Student: LuxU, a Vibrio phosphorelay protein, passes phosphate along on a histidine. What surrounds the histidine at this nanobody's site?

The target is: MREWINQSKIDLLAKEIGEENVPILVNIFLGELNDYQSKLVSDTVADKLGYLKEISHALKSSAASFGADRLCAKAVELDSRAKSGEMMDISLEVEHMLELLKQTHQCYSDLVH

The starting nanobody is: QLQLVESGGGLVQAGGSLRLSCTASGSADYMGWFRQGPGKEREFVAYINLLTGSTYYADSVKGRFTISRDNAKNTLYLQMNSLKSEDTAVYYCAAANAGNPDRAFVWGKGTRVTVSS

Here is the predicted structure of the unmutated complex.
């Protein structure tokens, strides 16, 4: 079972950037997760499928760097399906991504606060 | 493998300006700059989300440094104005990328900036 926070990745991050920078970078990540959630629920985003594909591509690398393995796995899955031209249930996929973004955000907020 | 090459470091007088460049060998979704001064821990400087254009800065550099990217060249810039002696450091380019699961970031080798008083 994947954890919400991969502690080995957080420890690796701390070694790479210095422990004092980890909360700074995690807070940037949290802000990005909030922005993605806001855009996905916004009625001003005309192409939610297109946006979902864009953030899935971006989240592959950022979620991996921060050890957000559940979010990363979903991002990889969606990016792969988008590239293969697989049909997607937009409402279902948006709902699922929103839940992952929300839960990931909560876990990382608890980590640094 | 994504590779990052920094350039543009050098000696500059306090109050002066310098522009650092970081050329990436492939695409990246997020890029940024860190620095390490003599005897100090590595410090966050600036970060850009290349998907959204959102930028983030350490408090110590806000209003003086600007991170940007050339649309066509896969090149990240750090414009450093009003330089202070405490900005003396090796500056490292970093990128978040899904290509290496054993690292949180891909790092350049660094470029040295020395600010003389």
């Amino acid at each position: 079972m994947r954890e919400w926070i991969n502690q080995s990745k957080i420890d690796l991050l701390a070694k790479e950037i210095g422990e004092e920078n980890v909360p700074i970078l995690v807070n940037i990540f949290l802000g990005e997760l909030n922005d993605y959630q806001s855009k996905l629920v916004s009625d001003t985003v005309a192409d939610k499928l297109g946006y979902l594909k864009e953030i899935s591509h971006a989240l592959k690398s950022s979620a991996a760097s921060f050890g957000a393995d559940r979010l990363c796995a979903k991002a990889v899955e969606l990016d792969s399906r988008a590239k293969s031209g697989e049909m997607m249930d937009i409402s279902l996929e948006v709902e699922h991504m929103l839940e992952l973004l929300k839960q990931t955000h909560q876990c990382y907020s608890d980590l640094v606060h | 493998q994504l590779q990052l090459v920094e350039s543009g470091g050098g000696l500059v007088q306090a109050g002066g300006s310098l522009r650092l460049s970081c050329t990436a060998s492939g695409s990246a979704d997020y890029m940024g700059w860190f620095r390490q001064g003599p005897g100090k821990e590595r410090e966050f400087v600036a970060y850009i989300n290349l998907l959204t254009g959102s930028t983030y800065y350490a408090d110590s550099v806000k209003g003086r440094f600007t991170i940007s990217r050339d649309n066509a060249k896969n090149t990240l810039y750090l414009q450093m104005n009003s330089l202070k002696s405490e900005d003396t450091a090796v500056y490292y380019c970093a990128a978040a990328n899904a290509g290496n699961p054993d690292r949180a970031f891909v790092w350049g080798k660094g470029t040295r900036v020395t600010v003389s008083s």

Tutor: Target His57 sits on a helical surface with serines, acidic residues and a hydrophobic patch including Ile17, Leu25 and Ile28. All structures and outcomes here are computed, not measured. Numbering runs sequentially along each chain, with no antibody scheme, and each trial alters the best design so far, the template.

Student: What does F105N, in the binder's CDR3 loop, do to binding?

Tutor: Predicted binding is greatly reduced. Phe105 rests against target Leu13, Ile17 and Leu25, and its backbone hydrogen-bonds to Glu16. With asparagine, no reliable pose emerges, probably because a small polar group cannot cover that greasy patch.

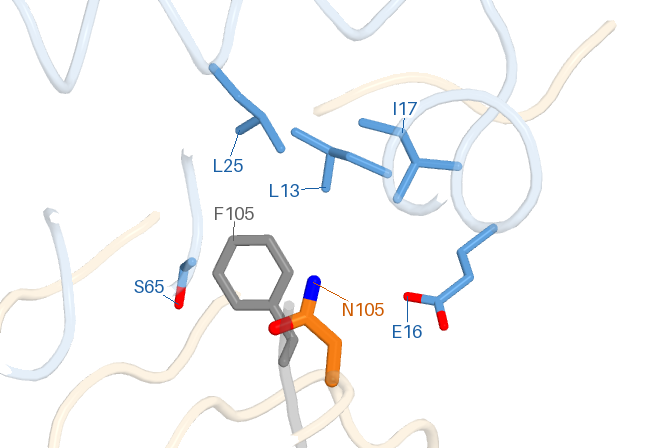
F105N, with the old side chain gray, the new one orange, and target residues including Leu13, Ile17 and Leu25 blue. Each close-up shows one of several predicted models, with close polar atoms joined by dashes; the text counts only contacts that most of the models share.

Student: How does A104R, next door, affect complex formation?

Tutor: It is predicted to be disfavoured. Arginine still touches target Leu13 and Ser65, but alanine's backbone hydrogen bonds to Glu16 and Ser65 disappear. The extra bulk may displace the loop.

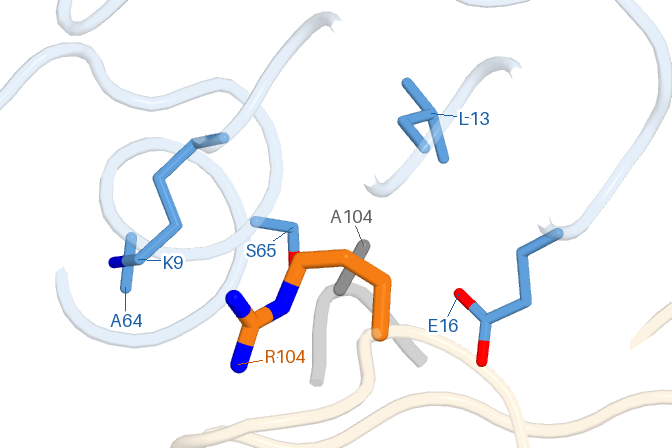
A104R beside target Leu13, Glu16 and Ser65.

Student: Is D102N, also in CDR3, a neutral swap?

Tutor: Yes, it is predicted to be neutral. Aspartate only grazes target Lys9 and Leu12, and asparagine grazes Leu12 and Glu16, so this charge seems to matter little. The template keeps Asp102.

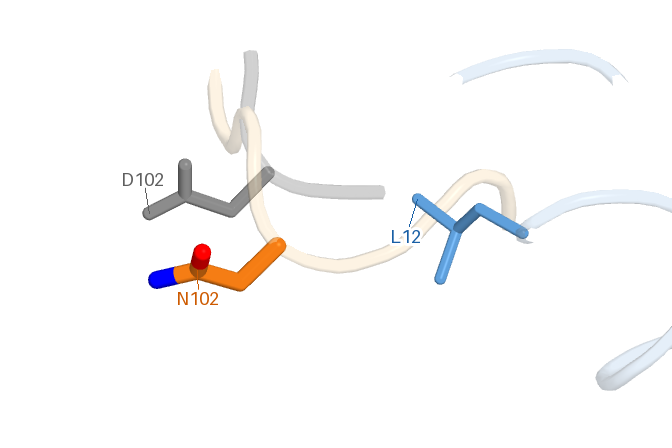
D102N beside target Leu12.

Student: Is N97S, earlier in that loop, an upgrade?

Tutor: No, it is modelled as a sideways move and is not kept. Asparagine skims target Ser61, whereas serine makes a backbone hydrogen bond to Ser65. Binder Pro101 loses its bond to target Lys9, perhaps cancelling the gain.

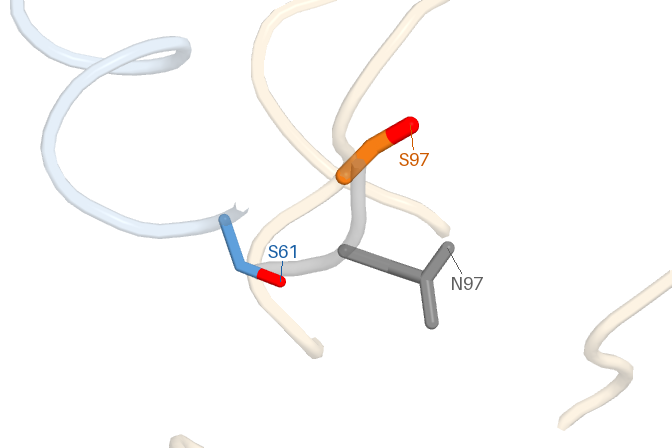
N97S beside target Ser61.

Student: How would you categorise R103M in CDR3?

Tutor: As affinity-reducing, by prediction. Arginine brushes target Lys9, Leu12 and Glu16, while methionine settles against Ser65. The cost may lie elsewhere, since binder Asn49 loses its hydrogen bond to target Tyr36 and its packing against Glu32.

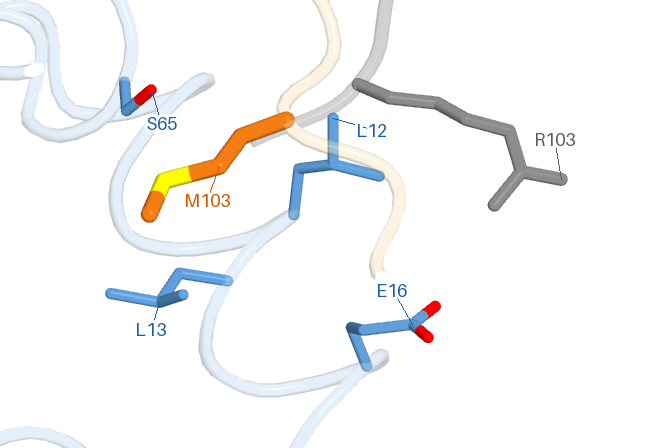
R103M beside target Leu12, Glu16 and Ser65.

Student: Would you expect F105T to help the binder engage?

Tutor: No, it should hinder engagement severely. The variant cannot be placed with confidence. Threonine has a methyl group, but is presumably too small to replace the ring against target Leu13, Ile17 and Leu25.

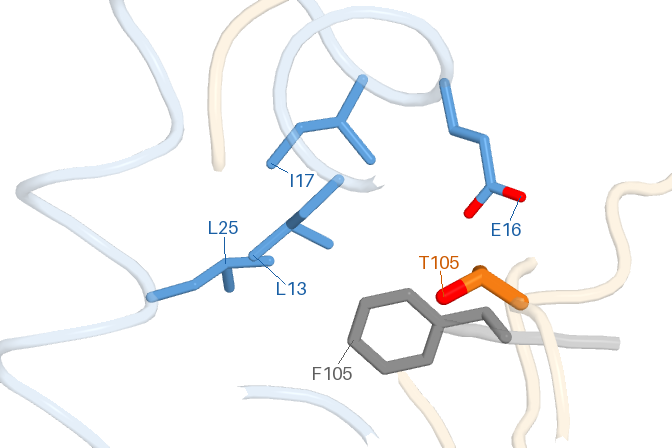
F105T beside target Leu13, Glu16, Ile17 and Leu25.

Student: What is the binding consequence of Y30R, in CDR1?

Tutor: Predicted binding is greatly enhanced, and Y30R enters the template. Tyrosine lies against target Glu32, Ala58 and Ser62 and bonds to Tyr36. Arginine keeps the Ser62 contact and hydrogen-bonds to Ser61, so a long, flexible donor appears to suit these serines. Binder Tyr47 and Ser54 also gain bonds to target Glu32 and Asp35 respectively, which may contribute, although binder Tyr56 loses its bond to Glu32.

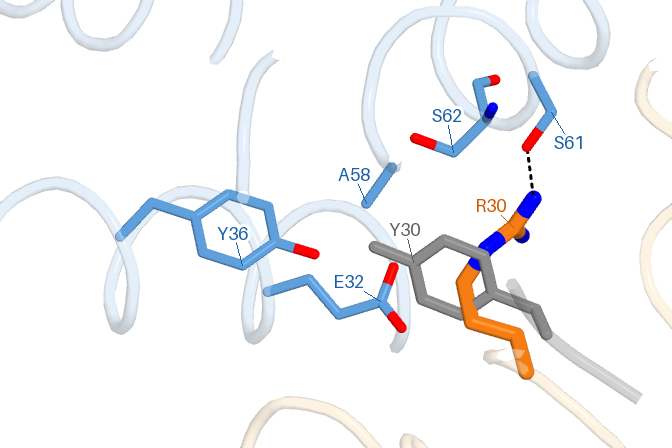
Y30R beside target Glu32, Tyr36, Ser61 and Ser62.

Student: What does A104S mean for complex formation on this template?

Tutor: The prediction disfavours it. Serine keeps alanine's backbone bond to target Glu16 and adds one through its hydroxyl. However, binder Trp107 loses its bond and packing with that glutamate, suggesting that the hydroxyl competes with an existing partner.

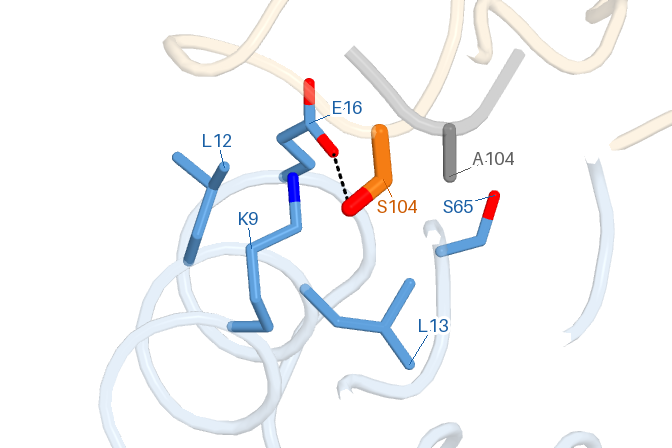
A104S beside target Leu13, Glu16 and Ser65.

Student: Is A104P neutral?

Tutor: No, it is predicted to be detrimental. Proline presses against target Leu13 and Glu16, but has no backbone NH to donate. The bonds from binder residues 104 and 105 to Glu16 both vanish. Alanine may simply disturb this network least.

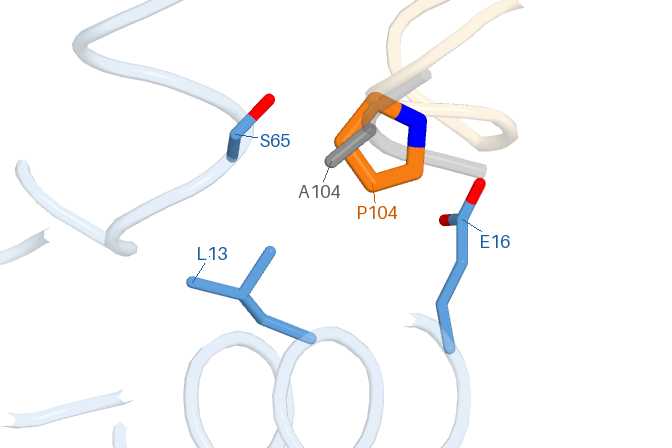
A104P beside target Leu13, Glu16 and Ser65.

Student: Is A96G, near the start of CDR3, an upgrade?

Tutor: Yes, it is a predicted upgrade, and it joins Y30R in the template. Both alanine and glycine hardly reach target Ser61, so the effect looks indirect. Removing the methyl may let neighbours settle: binder Arg30 gains a bond to target Ser65, while binder Asp29 and Phe34 regain contact with target Ala58 and Leu25 respectively.

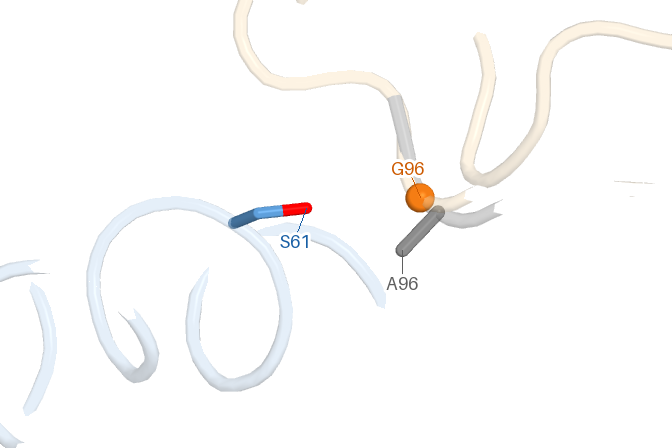
A96G beside target Ser61.

Student: Which category fits D29Y, in CDR1?

Tutor: It is computed to be affinity-neutral, so Asp29 stays. Tyrosine retains the contact with target Ala58, leans on His57 and hydrogen-bonds to Glu54. The contacts do not explain why these additions bring no benefit.

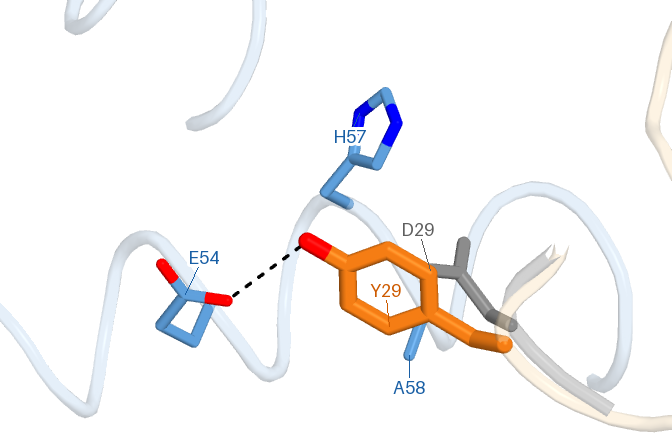
D29Y beside target Glu54, His57 and Ala58.

Student: Should R30N help engagement?

Tutor: No, it is expected to hinder it. Arginine bonds to target Ser61 and Ser65 and rests on Ser62, whereas asparagine makes only glancing contacts. It can donate hydrogen bonds too, but probably lacks the reach.

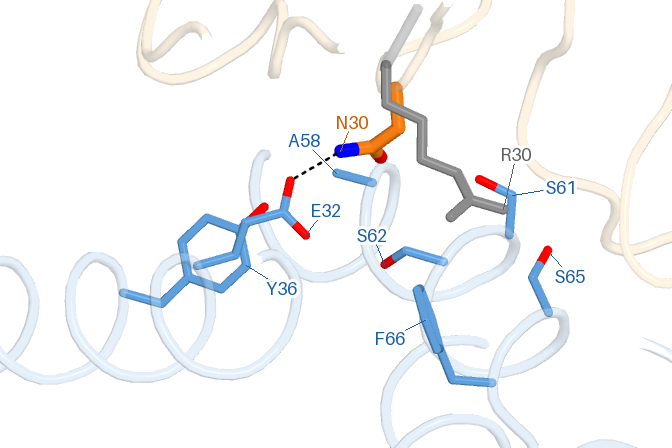
R30N beside target Ser61, Ser62 and Ser65.

Student: What does F105T do to binding now that the template carries Y30R/A96G?

Tutor: Predicted binding is reduced, though this time there is a pose to inspect. Threonine keeps the backbone bond to target Glu16 and adds a side-chain bond, but gives up the ring's contacts with Ile17 and Leu25. A polar bond seems a poor trade for hydrophobic burial here.

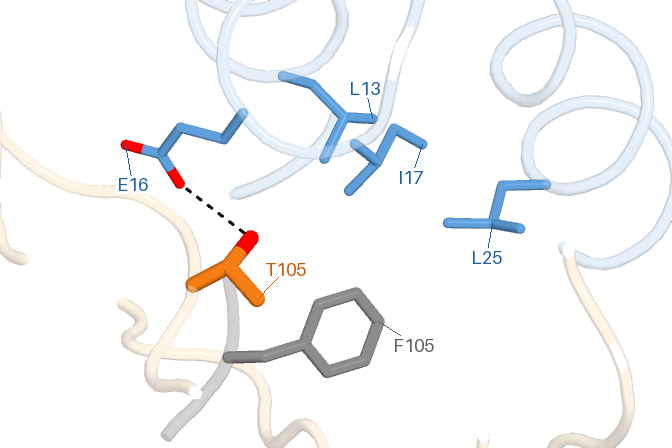
F105T beside target Glu16, Ile17 and Leu25.

Student: How does R103I affect complex formation?

Tutor: It is predicted to leave it about the same, and Arg103 stays. Both side chains make only marginal contact with target Glu16, and isoleucine also skims Ser65. The charge looks dispensable on this template, though methionine's result on the earlier one warns against assuming that anything fits.

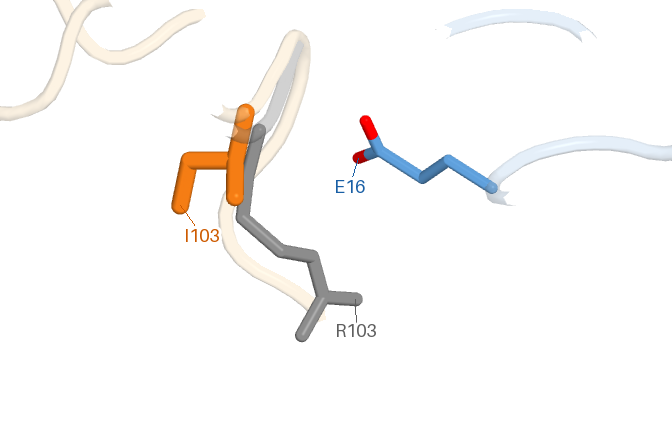
R103I beside target Glu16.

Student: Is G96D neutral for binding?

Tutor: No, it is modelled as detrimental. Unlike glycine, aspartate sits against target Ser61 and hydrogen-bonds to it. Meanwhile, binder Arg30 loses both serine bonds, and binder Asn97 loses its backbone bond to Ser61. As with alanine, a side chain here seems to get in its neighbours' way.

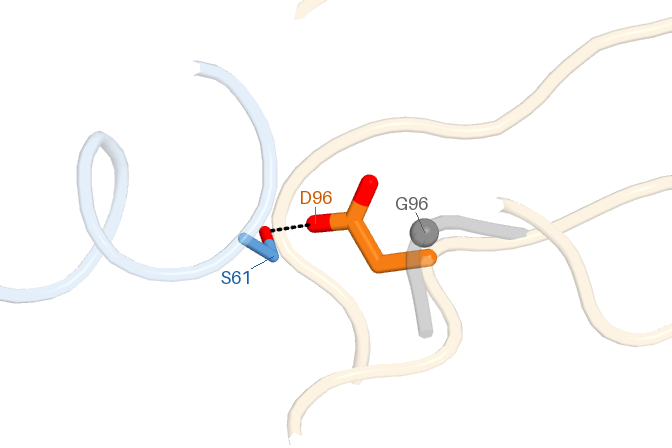
G96D beside target Ser61.

Student: Is Y47K, in the framework just before CDR2, an upgrade?

Tutor: No, it is a large predicted downgrade, with no dependable pose. Tyr47 lies against target Ile28 and Glu32 and hydrogen-bonds to the latter. Lysine could in principle pair with the glutamate, but probably cannot replace the ring's broad packing surface.

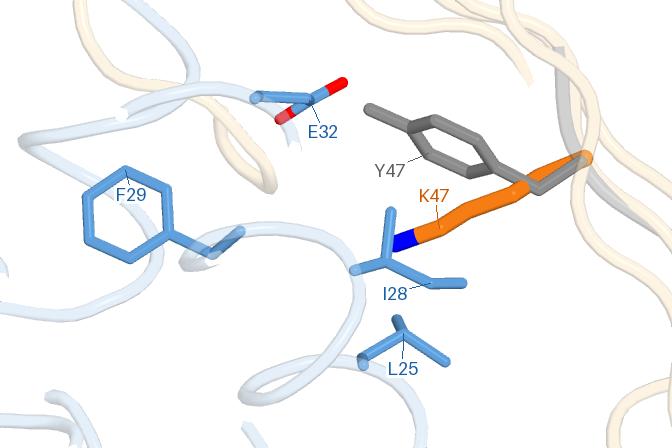
Y47K, laid onto the earlier design's pose, beside target Leu25, Ile28, Phe29 and Glu32.

Student: Which design comes out best overall?

Tutor: Y30R/A96G, which is predicted to bind far better than the start and has a confidently modelled interface.

Its sequence is: QLQLVESGGGLVQAGGSLRLSCTASGSADRMGWFRQGPGKEREFVAYINLLTGSTYYADSVKGRFTISRDNAKNTLYLQMNSLKSEDTAVYYCAAGNAGNPDRAFVWGKGTRVTVSS

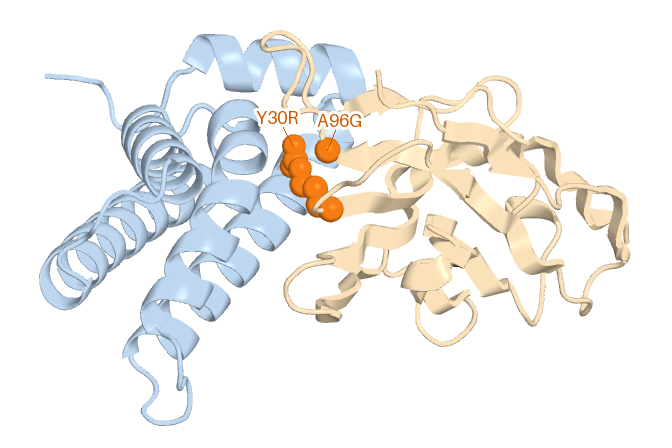
The whole final complex, with the target pale blue, the binder pale orange and the Y30R/A96G positions as orange spheres.

Student: So what does this target want from a binder?

Tutor: The predictions favour aromatic cover for target Ile17, Leu25 and Ile28, supplied by binder Phe34, Phe44, Tyr47, Tyr56, Phe105 and Trp107, although swaps probe only Tyr47 and Phe105. They also favour a long donor, arginine, at binder position 30 to reach target Ser61 and Ser65, with glycine at 96 apparently leaving room. Alanine at 104 fares best where the CDR3 backbone bonds to target Glu16.

Binder positions 29, 97, 102 and 103 each tolerate a swap without gaining from it. The predictions argue against trading the rings at 47 and 105 for polar groups, shortening Arg30, or adding contacts at 96 and 104 that cost their neighbours existing hydrogen bonds.